The target is the DNA replication complex GINS protein PSF3 from Dimargaritaceae, a subunit of the GINS complex that forms part of the eukaryotic replicative helicase. The sequence used may represent a single domain. The site combines a glycine-rich loop with neighbouring helices, and the binder is a helical miniprotein of 63 residues.

Target sequence: MEDYYDIEAILADQQRIPCVLLVDTPGLGMGDGDHHSAAGSNGGGNVIPAQTKLELPYWLAEAMAANDLCELQMPKPFGSRMRRTLQASCYNVNFHSLCPYFYQFGLKLAAALDEPQLNELLADVYRQRLALILDAAQRADSQNMAEFVIQLDESERQVYKVAKRGTHAVREWQRGQLNRLQMAEVLKPFRER

Starting binder: MLLKEILELVEEVYEENKGNKKNSKKAKKFFKIFYRMERFGFPPSDEFLEFLFRNFLKALKKS

Predicted structure:
Amino acid sequence: MEDYYDIEAILADQQRIPCVLLVDTPGLGMGDGDHHSAAGSNGGGNVIPAQTKLELPYWLAEAMAANDLCELQMPKPFGSRMRRTLQASCYNVNFHSLCPYFYQFGLKLAAALDEPQLNELLADVYRQRLALILDAAQRADSQNMAEFVIQLDESERQVYKVAKRGTHAVREWQRGQLNRLQMAEVLKPFRER
Amino acid sequence: MLLKEILELVEEVYEENKGNKKNSKKAKKFFKIFYRMERFGFPPSDEFLEFLFRNFLKALKKS
Repeated sequence: MEDYYDIEAILADQQRIPCVLLVDTPGLGMGDGDHHSAAGSNGGGNVIPAQTKLELPYWLAEAMAANDLCELQMPKPFGSRMRRTLQASCYNVNFHSLCPYFYQFGLKLAAALDEPQLNELLADVYRQRLALILDAAQRADSQNMAEFVIQLDESERQVYKVAKRGTHAVREWQRGQLNRLQMAEVLKPFRER
Repeated sequence: MLLKEILELVEEVYEENKGNKKNSKKAKKFFKIFYRMERFGFPPSDEFLEFLFRNFLKALKKS
């Protein structure tokens, strides 16, 4: 049993996906907002009919689809229109507002919907944006880079964070070398006559 | 609460089927679904939980 899990993968699974129910589904998605005066009074009347379109968390929708209870549909962030936009230019797309787990969720969708061409698009988009992410990590104090970083998906933000730590470590090592050389110069007069 | 009772039953079904690798994988996937429902504090109605559990059992037994 895997009680312990990858938080990034769990958060990506929380993404909503459009699906179509294949069977009449009792009790799905109902809150207490039904207009009934007695507690629990509408327990039997809440069936969502087959062929109803709705959005479910991916972890639930995937499991239902695997058991022929629903059919998954490609969400708009990964639809043909967005793919054409990304193929034309991927640098100015705000993945954080579009789909914060764009790459992780996209990989899940490519497998679940048997769309291997989506994997190729994701890889190409990632590679094209990677140079800008690494450059932003080298220039982290720029306001323009801060606005770019806000638009990154979560996978891109992790790369930025790691690259930024690497840049800082190199700078601290270089500062340490300079301090050692400066200390040697300060001591030099006392060692000579 | 019915969700906790279902989790216990799913766990028993998993233990009964862990010698069969295909059924063990299916049972683990269904445990994961019900575990996530409990963990995220978003339990659906009892009718939906029973619906899912029946389909879980059907998927394991298939006769």

Every structure and outcome described here comes from computer prediction rather than experiment.

In the starting model, the binder's second helix lies against target I10, D13, Q14, W59 and A63. Its third helix meets the target loop from V23 to L28, along with L60, M64 and L69. Each round alters the best design so far, called the incumbent, which is replaced only by a better one. All changes are to the binder.

## Round 1: K22R/I33V

The first round makes K22R/I33V, both in the second helix, and the result is a better predicted binder. Position 22 has no lasting contact with the target as either lysine or arginine. At position 33, the shorter valine still rests on target W59 but no longer reaches A63, and binder F48 loses target M64. These losses do not explain the gain, and neither change can be credited alone. Both pass into the new incumbent.

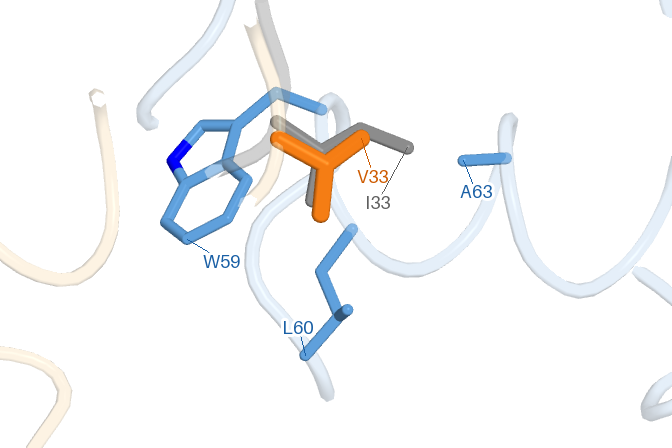
Binder change I33V beside target W59, L60 and A63, with the old side chain in gray, the new one in orange and target residues in blue. The close-ups each come from a single predicted structure, whose polar contacts are dashed; the text goes by what most predictions agree on, which may be fewer bonds.

## Round 2: F40I/E47L

With F40I/E47L, predicted binding is essentially unchanged. Binder F40, in the second helix, lies against target I10 and Q14, whereas isoleucine contacts W59 instead. Position 47, in the third helix, only grazes the target's glycine-rich loop with either side chain. One hydrophobic contact may be compensating for another, and the incumbent stays.

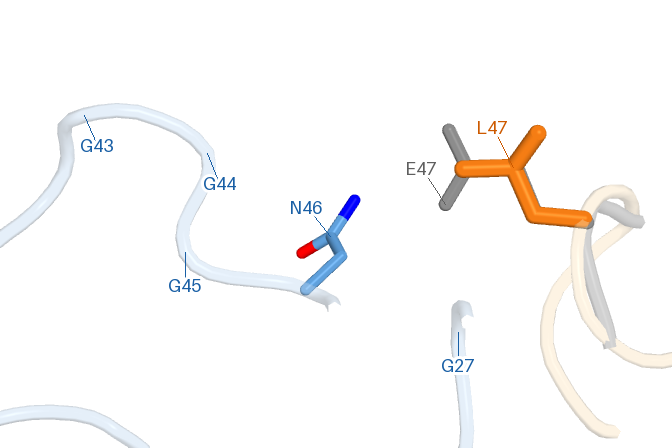
Binder change E47L near target G27, G43, G44, G45 and N46.

## Round 3: N55G/A59K

The pair N55G/A59K, in the third helix, is predicted to impair binding. Binder N55 leans on target L69, and glycine gives up that contact. The new lysine reaches target N67 and forms a salt bridge with D68, while binder V33 regains target A63. These additions are not enough, perhaps because glycine both uncovers L69 and tends to destabilize a helix. Neither change is kept.

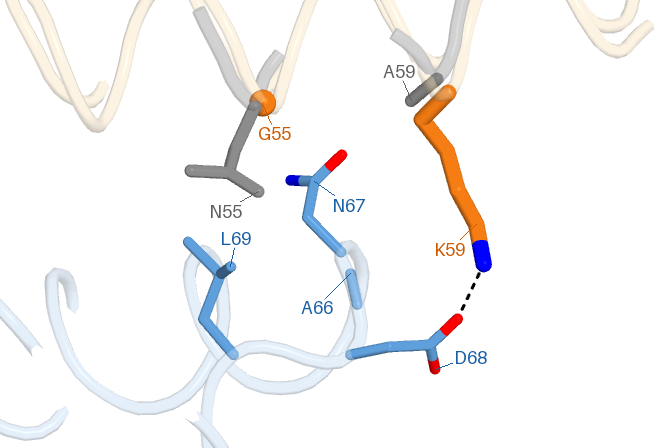
Binder changes A59K and N55G with target A66, N67, D68 and L69.

## Round 4: E47S/F48K

When E47S/F48K is introduced, the modelled interface deteriorates sharply, and the binder can no longer be placed reliably. In the incumbent, E47 is peripheral, but F48 sits among target T25, G27, L28 and L60. Putting a charged lysine in this largely nonpolar setting is the likelier cause, although the two changes are not separated. The pair is discarded.

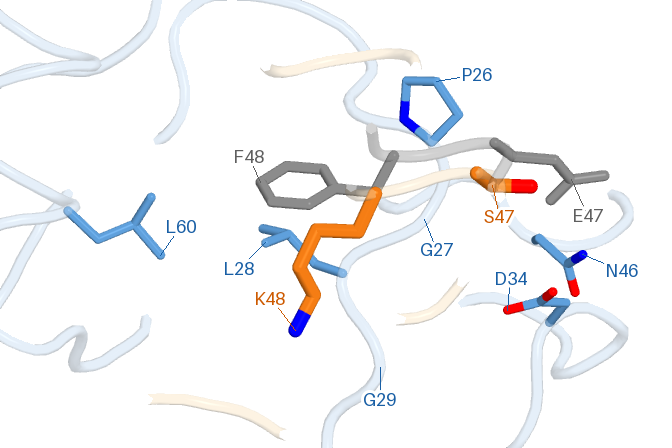
Binder changes F48K and E47S with target P26, G27, L28, G29, D34, N46 and L60.

## Round 5: F30L/V33Q

F30L/V33Q, in the second helix, gives a poorer predicted binder. Leucine loses the contact that binder F30 makes with target N67, and glutamine at 33 touches target A63 in place of W59. Binder R36 also fits less closely against target D13, although binder F56 gains target A63 and M64. Withdrawing a nonpolar side chain from the tryptophan may account for part of the decline. The incumbent is retained.

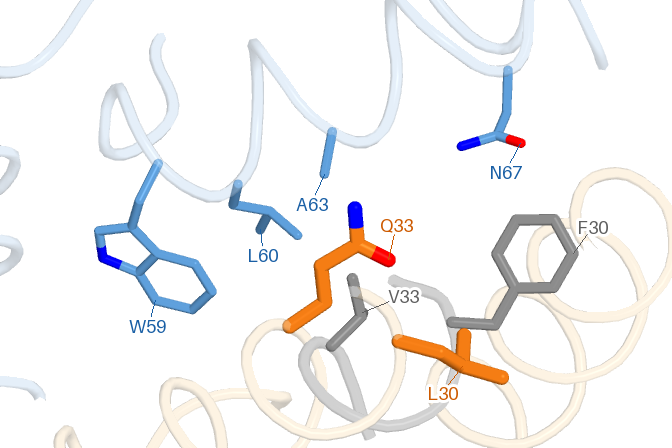
Binder changes V33Q and F30L with target W59, L60, A63 and N67.

## Round 6: R36I

The single change R36I leaves the modelled interface about as good as before. In the second helix, arginine forms a salt bridge with target D13 and lies against W59, and isoleucine preserves only the latter contact. Binder F31 and Y35 pick up target Y5, while binder F42 loses target P57, W59 and L60. The salt bridge thus appears dispensable in this background, possibly because the new contacts offset the losses. R36 stays.

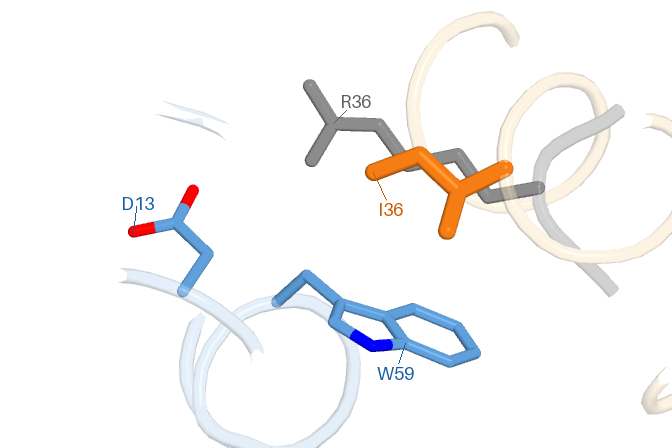
Binder change R36I beside target D13 and W59.

## Round 7: K32R/F51Y

K32R/F51Y is expected neither to help nor to hurt. Position 32 stays clear of the target in both forms. In the third helix, tyrosine at 51 keeps the phenylalanine's contacts with target T25, P26 and L69 but loses V23. The patch seems to accept either ring, with no evident benefit from the hydroxyl, and the incumbent stands.

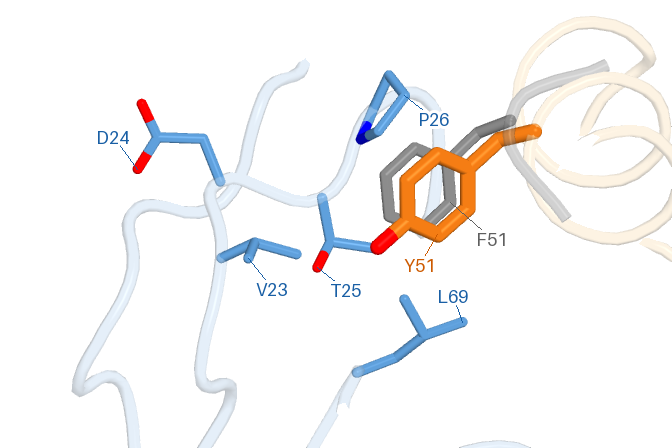
Binder change F51Y with target V23, D24, T25, P26 and L69.

## Round 8: P43R

With P43R, in the loop between the second and third helices, the modelled interface improves. Neither proline nor arginine holds a contact with the target, but binder F48 recovers target M64. Removing proline's backbone constraint may let the adjoining helix settle more favorably, though the contacts do not establish this. R43 is carried forward.

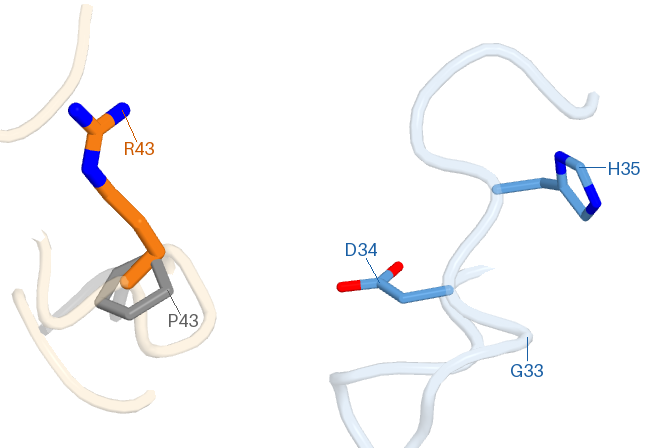
Binder change P43R with target G33, D34 and H35.

## Round 9: S45P/F56M

The combination S45P/F56M is expected to hurt binding. Binder S45, in the same loop, hydrogen-bonds to the backbone of target G27 through both its side chain and its main chain. Proline has neither a hydroxyl nor an amide hydrogen, and it merely rests against target G27 and M30. Methionine at 56 loses target N67, the binder moves on the site, and its F42 loses target P57. The missing hydrogen bonds are a plausible cause, and neither change is adopted.

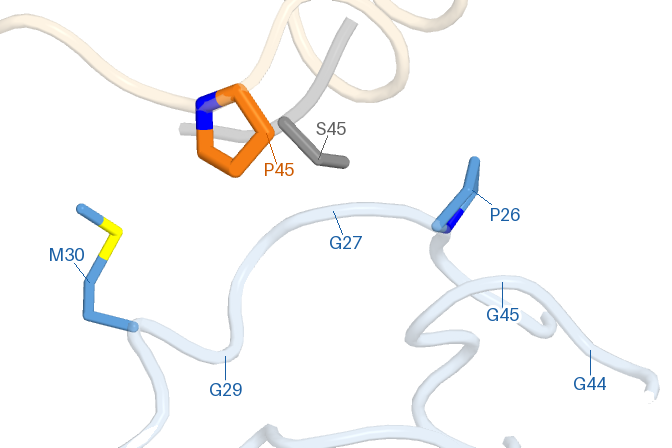
Binder change S45P with target P26, G27, G29, M30, G44 and G45.

## Round 10: N55K/F56I

N55K/F56I, in the third helix, is predicted to improve binding. Lysine maintains the contact with target L69, for which its long aliphatic stem is suitable, while isoleucine only brushes target N67. Elsewhere, binder V33 gains target L60 and A63, and binder F40 gains target W59. Binder R36 loosens against target D13, and binder F51 loses target V23. The benefit may come from a closer seating of the second helix, and both changes enter the incumbent.

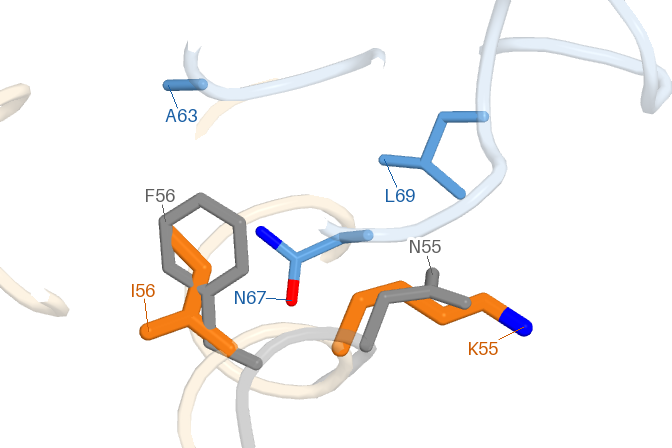
Binder changes N55K and F56I with target A63, N67 and L69.

## Round 11: F40M/S45L

Introducing F40M/S45L yields a poorer predicted binder. Methionine keeps target Q14 and W59 but loses I10. Leucine lies against target G27 and makes a main-chain hydrogen bond to it, but cannot supply the serine's side-chain bond. Either loss could matter, although this is the second decline in which the hydroxyl at 45 is removed. The incumbent is unchanged.

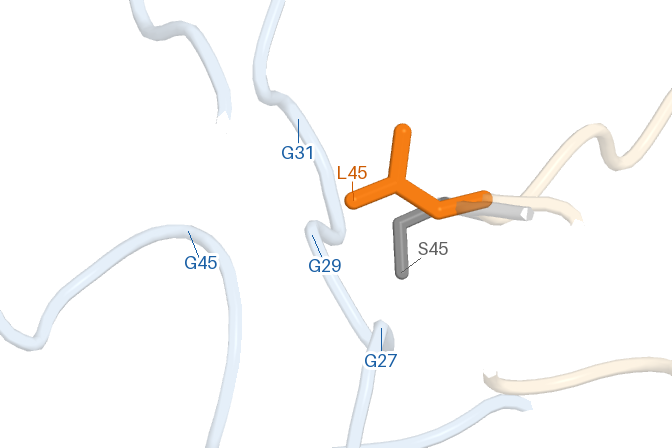
Binder change S45L near target G27, G29, G31 and G45.

## Round 12: R36K/F40Y/F51W

Under the triple change R36K/F40Y/F51W, the modelled interface improves. Lysine preserves the salt bridge to target D13 and the contact with W59. Tyrosine keeps target I10, Q14 and W59, and adds a hydrogen bond to D13. Where binder F51 meets only target P26 and L69, the larger tryptophan also covers V23, T25 and M64. Binder S45 gains a main-chain hydrogen bond with target L28. The added polar bonds and the broader ring could each contribute, and all three changes are carried forward.

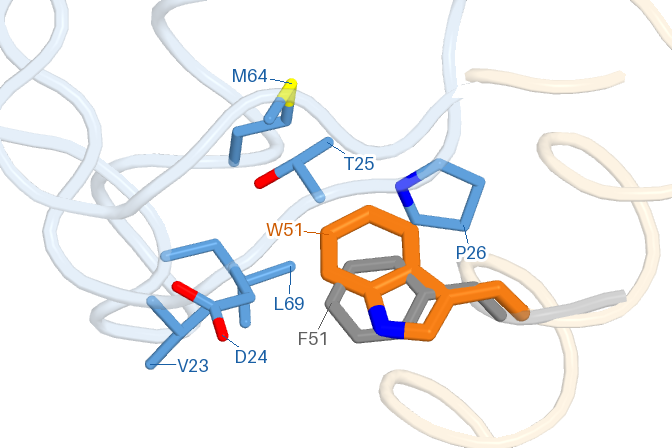
Binder change F51W with target V23, D24, T25, P26, M64 and L69.

## Round 13: F42Q/P44R

The loop changes F42Q/P44R are predicted to impair binding severely, and no dependable arrangement of the complex emerges. In the incumbent, F42 nestles among target M30, P57, W59 and L60, while P44 lies at the margin of target L28 and M30. Glutamine is a poor chemical match for that hydrophobic cluster, and losing the proline may also reshape the loop. Both are rejected.

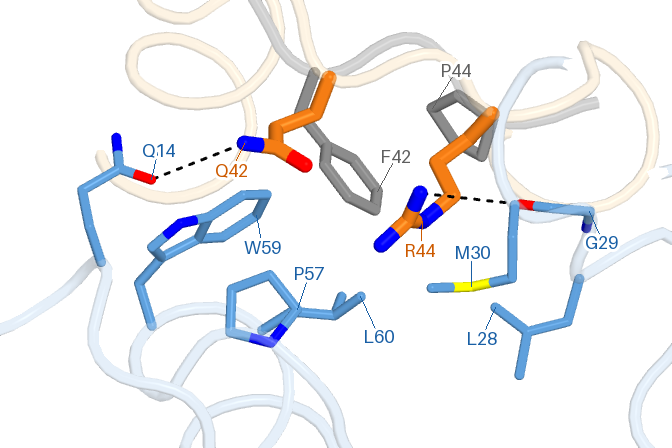
Binder changes F42Q and P44R with target Q14, L28, G29, M30, P57, W59 and L60.

## Round 14: M37F/R43G

For M37F/R43G, the modelled interface deteriorates. Phenylalanine at 37 adds target L60 to the existing W59 contact, and glycine removes the arginine's faint contact with target M30. However, binder V33 loses target L60, F42 loses target M30, and S45 loses its bond to target L28. The bulkier ring may displace its neighbours, or glycine may leave the loop too flexible. M37 and R43 stay.

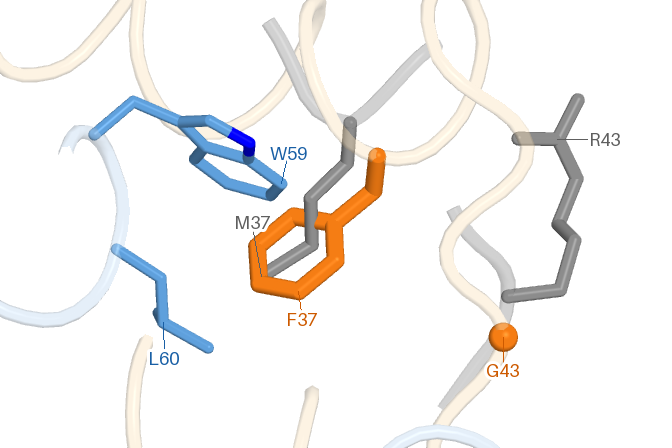
Binder changes M37F and R43G with target W59 and L60.

## Round 15: K36V/E47L

K36V/E47L produces a much poorer predicted binder. Valine still touches target W59 but cannot form the salt bridge with D13, and position 47 remains peripheral. The binder is repositioned, with its Y40 losing both the hydrogen bond to target D13 and the W59 contact, and its F48 losing target P26. E47L in round 2 and the loss of the salt bridge in round 6 are both tolerated, so the damage probably depends on context: here two polar links to D13 disappear together. The incumbent is kept.

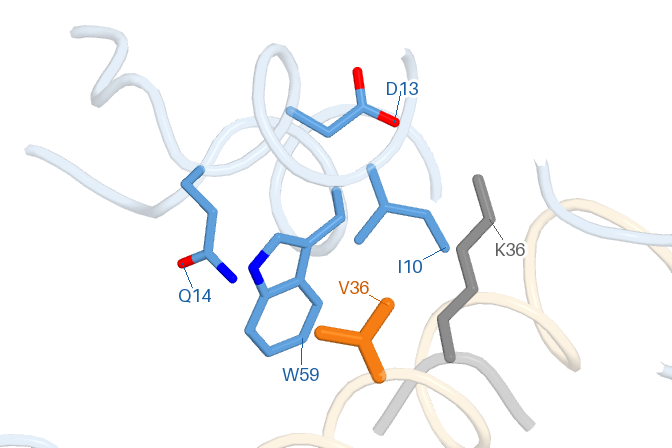
Binder change K36V with target I10, D13, Q14 and W59.

## What the target asks of a binder

The best design is that of round 12, which carries K22R/I33V/R36K/F40Y/P43R/F51W/N55K/F56I. It is a far better predicted binder than the start, and its interface is modelled with confidence.

Final binder: MLLKEILELVEEVYEENKGNKRNSKKAKKFFKVFYKMERYGFRPSDEFLEWLFRKILKALKKS

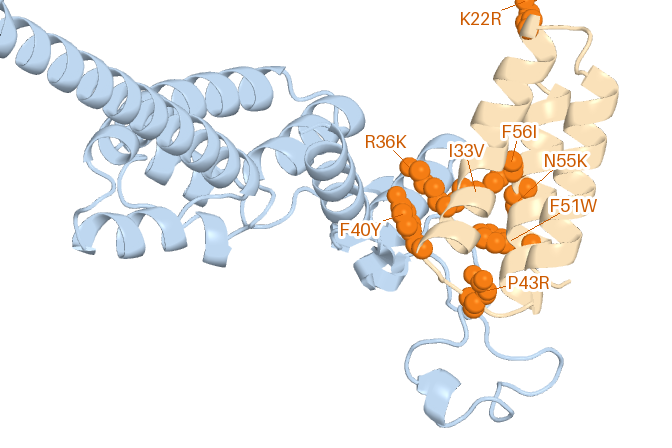
The final complex, with the target in pale blue, the binder in pale orange and side chains that differ from the start as orange spheres.

The predictions favor nonpolar cover for target W59 and L60, supplied by binder V33, M37 and F42, with F48 bridging L60 and M64 to the target loop. They favor an aromatic ring at binder position 51, where tryptophan reaches furthest across target V23, T25, P26, M64 and L69, and a side chain at 55 long enough to meet L69.

The favored polar contacts are few. Binder K36 and Y40 together engage target D13, and binder S45 hydrogen-bonds to the backbone of target G27 and L28. Arginine is preferred to proline at binder position 43, despite little direct contact.

Designs fare worst in the predictions when binder F42 or F48 becomes polar, or when both links to target D13 are lost. Replacing binder S45, or placing glutamine at 33 or glycine at 43 or 55, also accompanies poorer predicted binding. Each of these is tested alongside another change, so the individual contributions remain inferences.